Mutating a minibinder against a bacterial cupin type-2 domain-containing protein

Target sequence: MVNDPRIKIERWGSGSNEPLSEAALVKLLERQGYRCTRYTYPAGTYFPEHSHDVDKVDAVLKGRFKISLYGESVILMAGDYIYIPAKTTHSAEVIGNESVVSIDAVK

Starting binder sequence: NRMEKIKEAKEYISILEKLIKADIPDEGILEEITDFFYEVAPKEQVEDLLNSLKEADYLSFNDRALHYIGFLNAVLYKLNQ

Computed backbone of the complex, before any changes:
């Protein structure tokens, strides 16, 4: 359960009949003005607290990806994507032994 | 040969630090370094590299350095298994 109203998580399929795929998710994010890069993060991947000077989205295609921000943690799974505004301090971690496939979208 | 692999790990660490500092494109090299480190890197060298990257403040302006740190943490995770 997410308590902070600044945390904005969307789930694929809430407004579309198209099945989840990398191409579909990239197309959605590119229409919103993001530039997308695909990454595969092995188990144990951990990004300590940091921020970016641009707005970004972390979107998950596979695995469990924990994002921590605003004093809370959320676990993203396939079809989940989170909007992280510029200069927002956050950390990220692969949960469990399955790799995460992620779309890293930046403006 | 473990000693030869340790030597190679030190060379890759040196190359990675130079690429990050110079902001030179490294497409493809990150995957090779990550895979190599999963096989051979001494835990202490990975920890030293992580500390060096943090002290150089690359994280404040360089998404490339952030990804290297994320992957190096994955290497440490594997080495601690």
């Amino acid at each position: 359960m997410v308590n902070d109203p600044r945390i904005k998580i969307e789930r694929w399929g809430s407004g579309s009949n198209e099945p989840l795929s990398e191409a579909a998710l990239v197309k959605l994010l590119e229409r919103q003005g993001y530039r997308c890069t695909r990454y595969t993060y092995p188990a144990g991947t951990y990004f300590p607290e940091h921020s970016h000077d641009v707005d970004k989205v972390d979107a998950v295609l596979k695995g469990r990806f924990k994002i921590s921000l605003y004093g809370e943690s959320v676990i993203l799974m396939a079809g989940d994507y989170i909007y992280i505004p510029a200069k927002t301090t956050h950390s990220a971690e692969v949960i469990g032994n399955e790799s995460v496939v992620s779309i890293d979208a930046v403006k | 040969n473990r000693m030869e692999k340790i030597k190679e790990a030190k060379e890759y660490i040196s190359i990675l630090e130079k690429l990050i500092k110079a902001d030179i494109p490294d497409e493809g090299i990150l995957e090779e370094i990550t895979d190599f480190f999963y096989e051979v890197a001494p835990k202490e060298q990975v920890e030293d590299l992580l500390n060096s990257l943090k002290e150089a403040d690359y994280l404040s302006f360089n998404d490339r350095a952030l990804h290297y740190i994320g992957f190096l943490n994955a290497v440490l995770y594997k080495l601690n298994q």

All structures and changes in binding described here are predictions, not measurements.

1. How does the starting binder, the first baseline, respond to D to G at position 63, A to V at position 74 and Y to P at position 77, all in helix 4? Result: The calculation disfavors this mutant and cannot place it reliably. Originally, D63 hydrogen-bonds to target H52, A74 lies against target G44 and T45, and Y77 hydrogen-bonds to target N97. Glycine and proline lack those bonding groups and tend to destabilize helices, but no mutation is isolated.

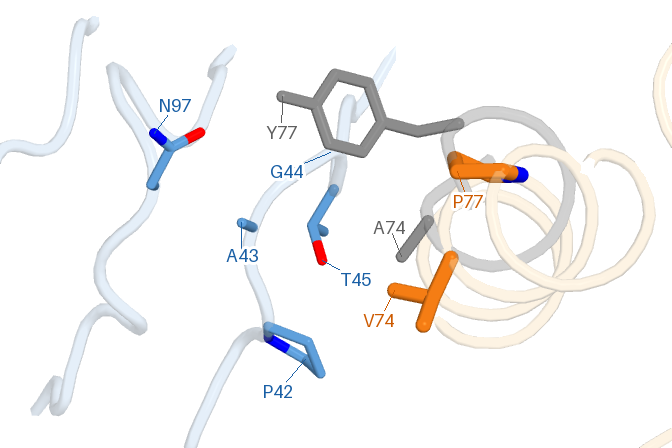
A to V at position 74 and Y to P at position 77 near target G44, T45 and N97, with old side chains gray, new ones orange and target residues blue. The close-ups each come from a single predicted structure, whose polar contacts are dashed; some don't hold up in repeat predictions, and the text doesn't count them.

2. What about D to E at position 63 with N to Y at position 73, in the same helix? Result: The pair is predicted to boost binding and becomes the baseline. E63 keeps the bond to target H52, though near the like-charged target D104. Position 73 trades a hydrogen bond to the target's Y46 backbone for packing on both Y46 and P48, surfaces that plausibly suit an aromatic ring.

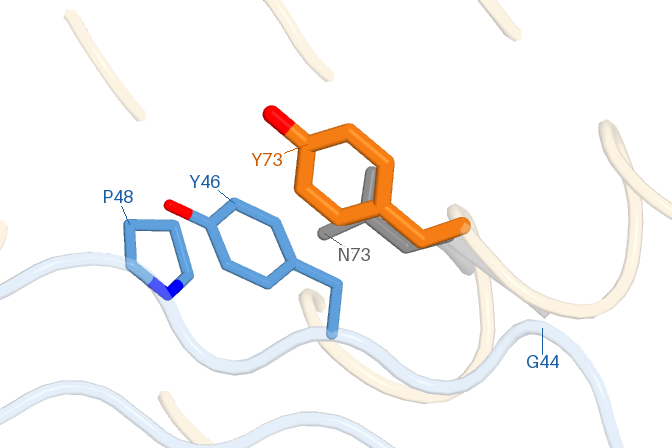
N to Y at position 73, beside target Y46 and P48.

3. What follows from E to Y at position 63, Y to F at position 73 and Y to L at position 77? Result: The mutant is strongly disfavored, with no dependable binding arrangement. Losing the acid that bonds to target H52 or the hydroxyl available to target N97 could contribute.

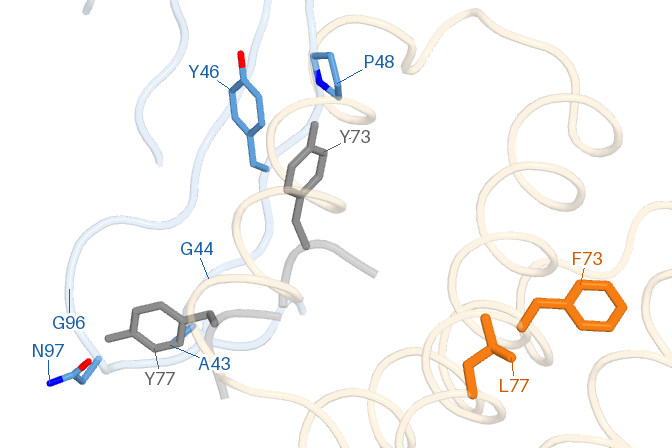
Y to F at position 73 and Y to L at position 77, near target Y46, P48 and N97.

4. How does A to Q at position 74 fare alone? Result: It is predicted to diminish binding greatly. The baseline's A74 rests on target P42, whereas the mutant cannot be docked with confidence. Glutamine may be too long for this spot.

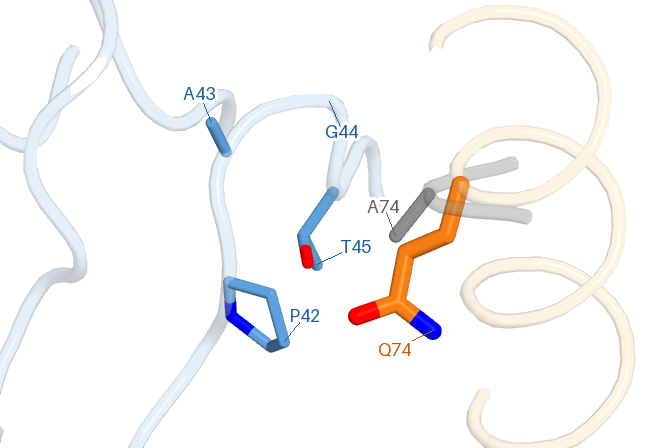
A to Q at position 74, beside target P42 to T45.

5. And A to T at position 74? Result: The calculation strongly disfavors this too, again leaving the placement uncertain. Even a short, branched side chain seems to fit poorly where alanine meets target P42.

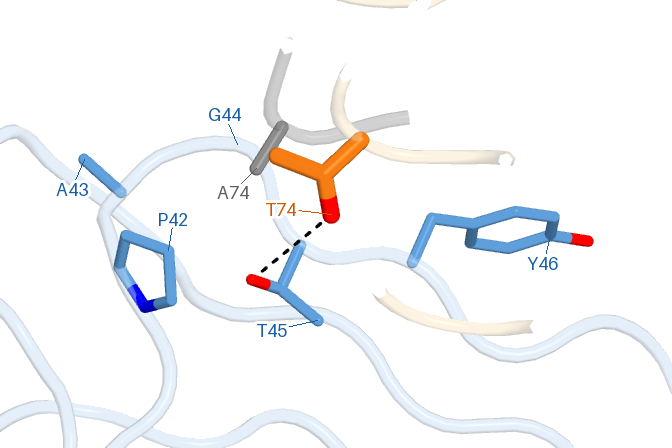
A to T at position 74, beside target P42 to Y46.

6. What happens with L to F at position 59, in a loop, and A to L at position 74? Result: Predicted binding drops sharply, and no reliable complex emerges. L59 only grazes target E49 to S51, so crowding at position 74 is the likelier cause, given mutants 4 and 5.

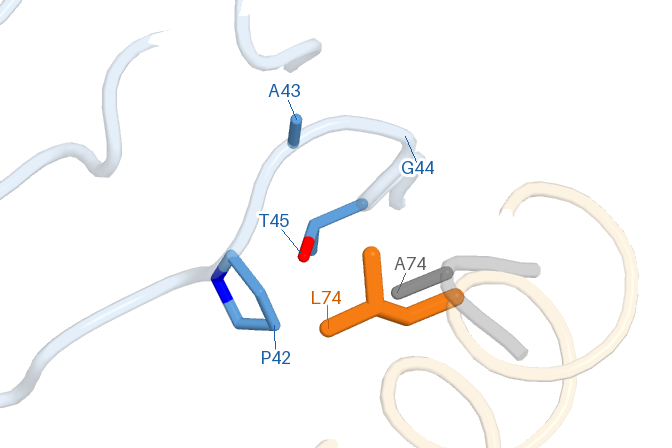
A to L at position 74, near target P42 to T45.

7. How does helix 4 take G to D at position 70 with Y to L at position 77? Result: The pair is heavily disfavored and cannot be positioned confidently. G70 skims target T45 to F47, where a charged side chain may not fit. Leucine also cannot reproduce Y77's bond to target N97.

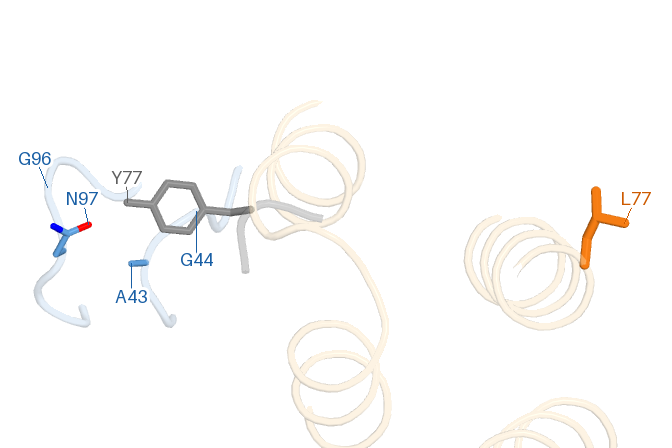
Y to L at position 77, near target A43, G44 and N97.

8. What does G to N at position 70 do alone? Result: It is predicted to diminish binding severely, with no trustworthy docking. Glycine's light contact with target T45 to F47 probably reflects a gap too narrow for a side chain.

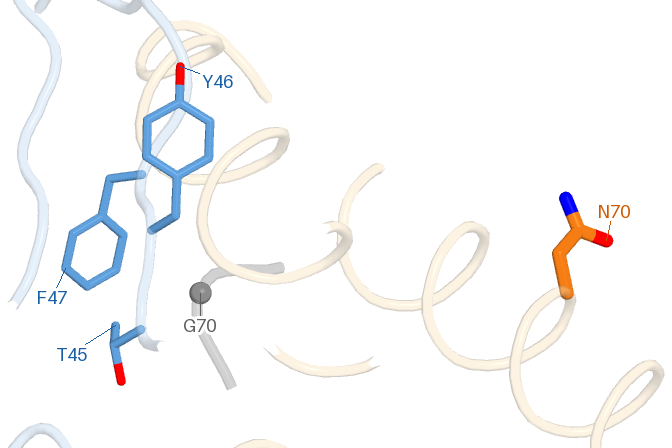
G to N at position 70, facing target T45, Y46 and F47.

9. What comes of E to K at position 17 (helix 1), I to M at position 29 (helix 2) and Y to F at position 68 (helix 4)? Result: The calculation strongly favors this mutant, making it the baseline. None of these positions touches the target consistently, before or after, so contacts do not explain the gain.

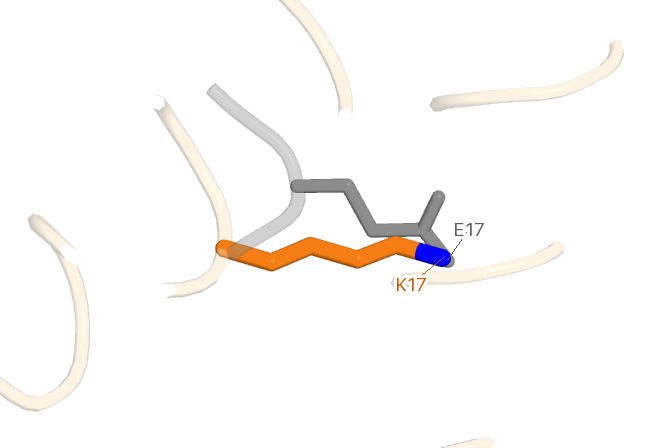
E to K at position 17, with no target residue nearby.

10. What is the effect of S to D at position 60, in the loop before helix 4? Result: Predicted binding falls steeply. Serine hydrogen-bonds to the target's S51 backbone, while aspartate only brushes that residue. New packing of binder F71 on target P42 does not compensate.

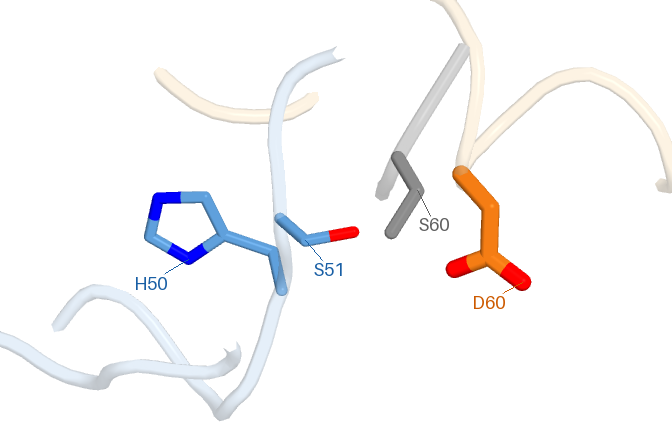
S to D at position 60, beside target H50 and S51.

11. What if N to E at position 51, in helix 3, accompanies S to D at position 60? Result: This mutant is also strongly disfavored. Position 51 has no lasting target contact either way, and D60 has none. Binder F71 again reaches target P42, but binder A74 leaves target G44.

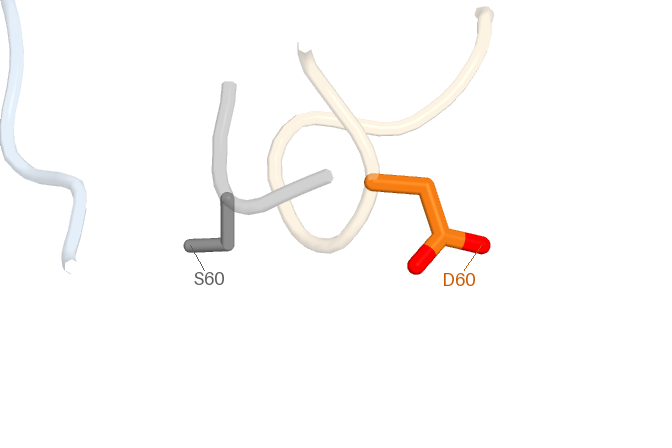
S to D at position 60, with no target residue in range.

12. And K to E at position 7 (helix 1), L to I at position 59 and S to D at position 60? Result: The trio is predicted to diminish binding greatly. Position 7 stays off the target, I59 adds target H50 to its contact with P48, and binder F71 and A74 change as in mutant 11. D60 keeps the bond to target S51 here, so losing it cannot explain all three D60 mutants; the charge itself may be unsuitable.

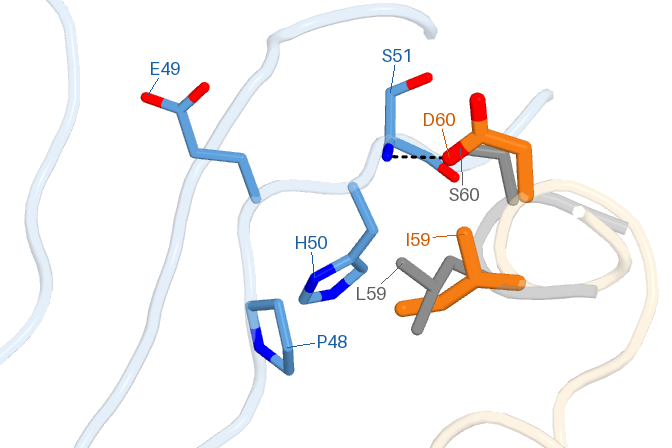
L to I at position 59 and S to D at position 60, near target P48 to S51.

13. What happens on reverting F to Y at position 68 and Y to N at position 73? Result: The calculation strongly disfavors the reversal. N73 regains the backbone bond to target Y46 but gives up target P48, suggesting that ring packing is worth more. Position 68, still away from the target, may also contribute.

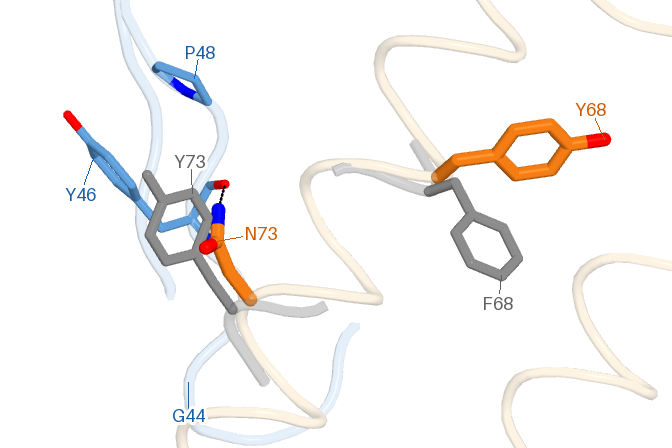
Y to N at position 73 and F to Y at position 68, with target Y46 and P48.

14. How do H to I at position 67, G to L at position 70 and Y to I at position 73 fare? Result: Predicted binding is much weaker, and the complex is uncertain. H67 packs among target Y39, Y41 and F47 and hydrogen-bonds to Y41, a bond isoleucine cannot make. Leucine may also overfill position 70, and the ring at 73 is gone.

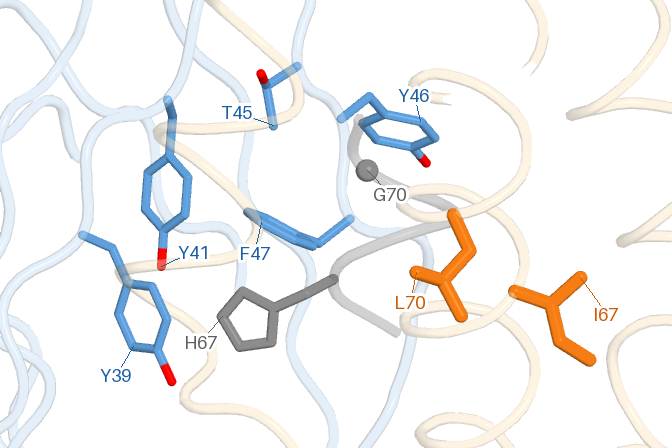
H to I at position 67 and G to L at position 70, near target Y39, Y41 and F47.

15. What does M to E at position 3, in helix 1, do? Result: It is predicted to boost binding greatly and gives the new baseline. Neither residue steadily touches the target, so the effect appears indirect. The binder shifts: its K17 meets target P48, its Q45 meets P42, and its S52 bonds to the R38 backbone. Binder H67 loses its bond to target Y41 and packing on F47, and binder A74 leaves G44.

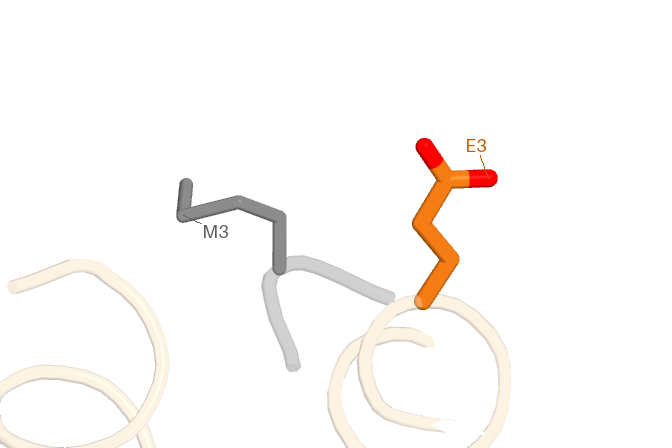
M to E at position 3, with no target residue nearby.

16. What about L to R at position 53 (helix 3), L to F at position 59 and Y to A at position 73? Result: The calculation disfavors them. R53 gives up leucine's packing on target Y39, and A73 keeps target Y46 but loses P48. These hydrophobic losses may outweigh F59's new contact with target T37 and the restored hydrogen bonds of binder E63 and H67.

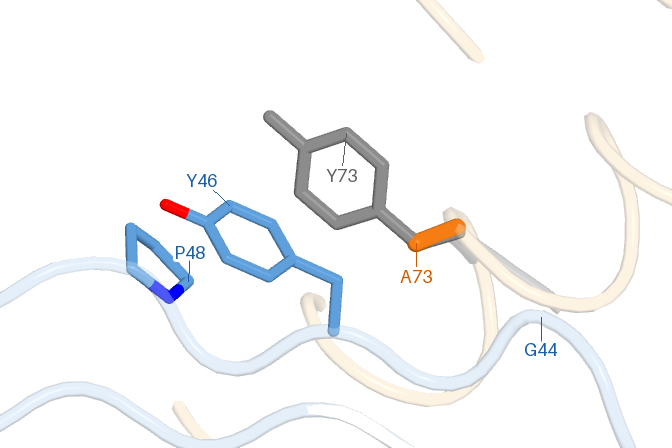
Y to A at position 73, beside target Y46 and P48.

17. How does D to K at position 48 (helix 3) combine with G to V at position 70 and A to L at position 74? Result: The mutant is heavily disfavored and has no reliable placement. D48 only skirts target R38 and T40. Lysine might repel that arginine, but added bulk at 70 and 74 could suffice.

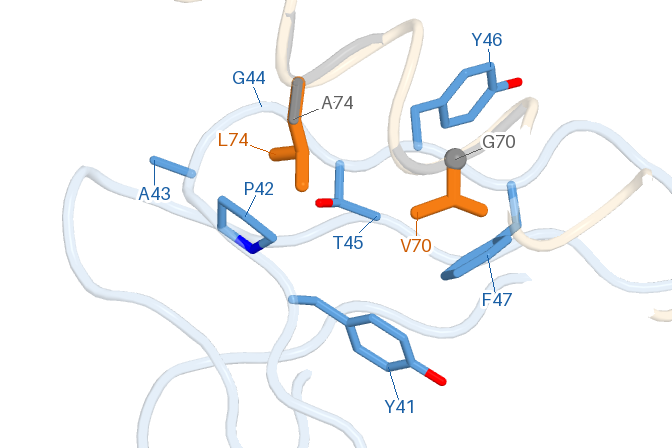
G to V at position 70 and A to L at position 74, along target Y41 to F47.

18. What follows from E to I at position 55 (helix 3) and D to V at position 57 (the next loop)? Result: A large loss of binding is predicted. E55 packs on target T37 and D57 grazes target R35, while neither replacement holds any contact. Binder Q45 and S52 also lose their partners, though H67 regains target F47. Acids may better suit this arginine-bearing strand.

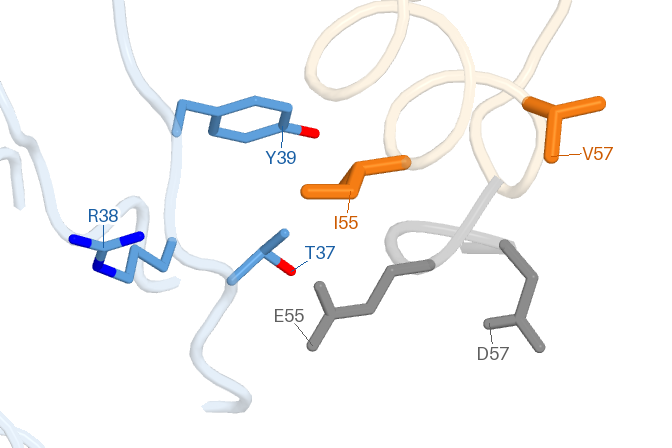
E to I at position 55 and D to V at position 57, near target T37 to Y39.

Mutant 15 is the best overall, strongly favored over the start and with a confidently predicted interface. It carries the mutations of mutants 2, 9 and 15.

Final binder sequence: NREEKIKEAKEYISILKKLIKADIPDEGMLEEITDFFYEVAPKEQVEDLLNSLKEADYLSFNERALHFIGFLYAVLYKLNQ

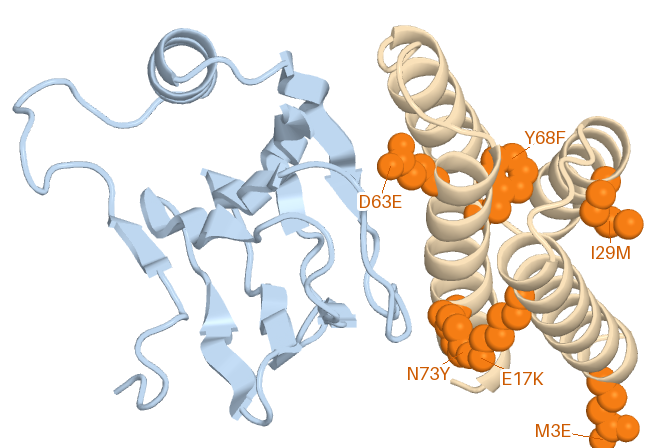
The final complex, with the target pale blue, the binder pale orange and mutated side chains as orange spheres.

Against this target, the predictions favor a helix lying along the target's P42 to H50 loop. They favor glycine at binder position 70 and alanine at 74, and tyrosines at 73 (on target Y46 and P48) and 77 (bonding to N97), although the tyrosines are only changed alongside other mutations. Binder L66, H67, I69 and F71 add packing on the target's rings.

On the target's R35 to Y39 strand, the modelled interface uses hydrogen bonds from binder S52 and Y58 and hydrophobic packing from L53. The predictions argue against larger side chains at 70 or 74, aspartate at 60, and replacing both acids at 55 and 57 with hydrophobic residues. They also favor E3 and the combination of K17, M29 and F68, for reasons that direct contacts leave largely unexplained.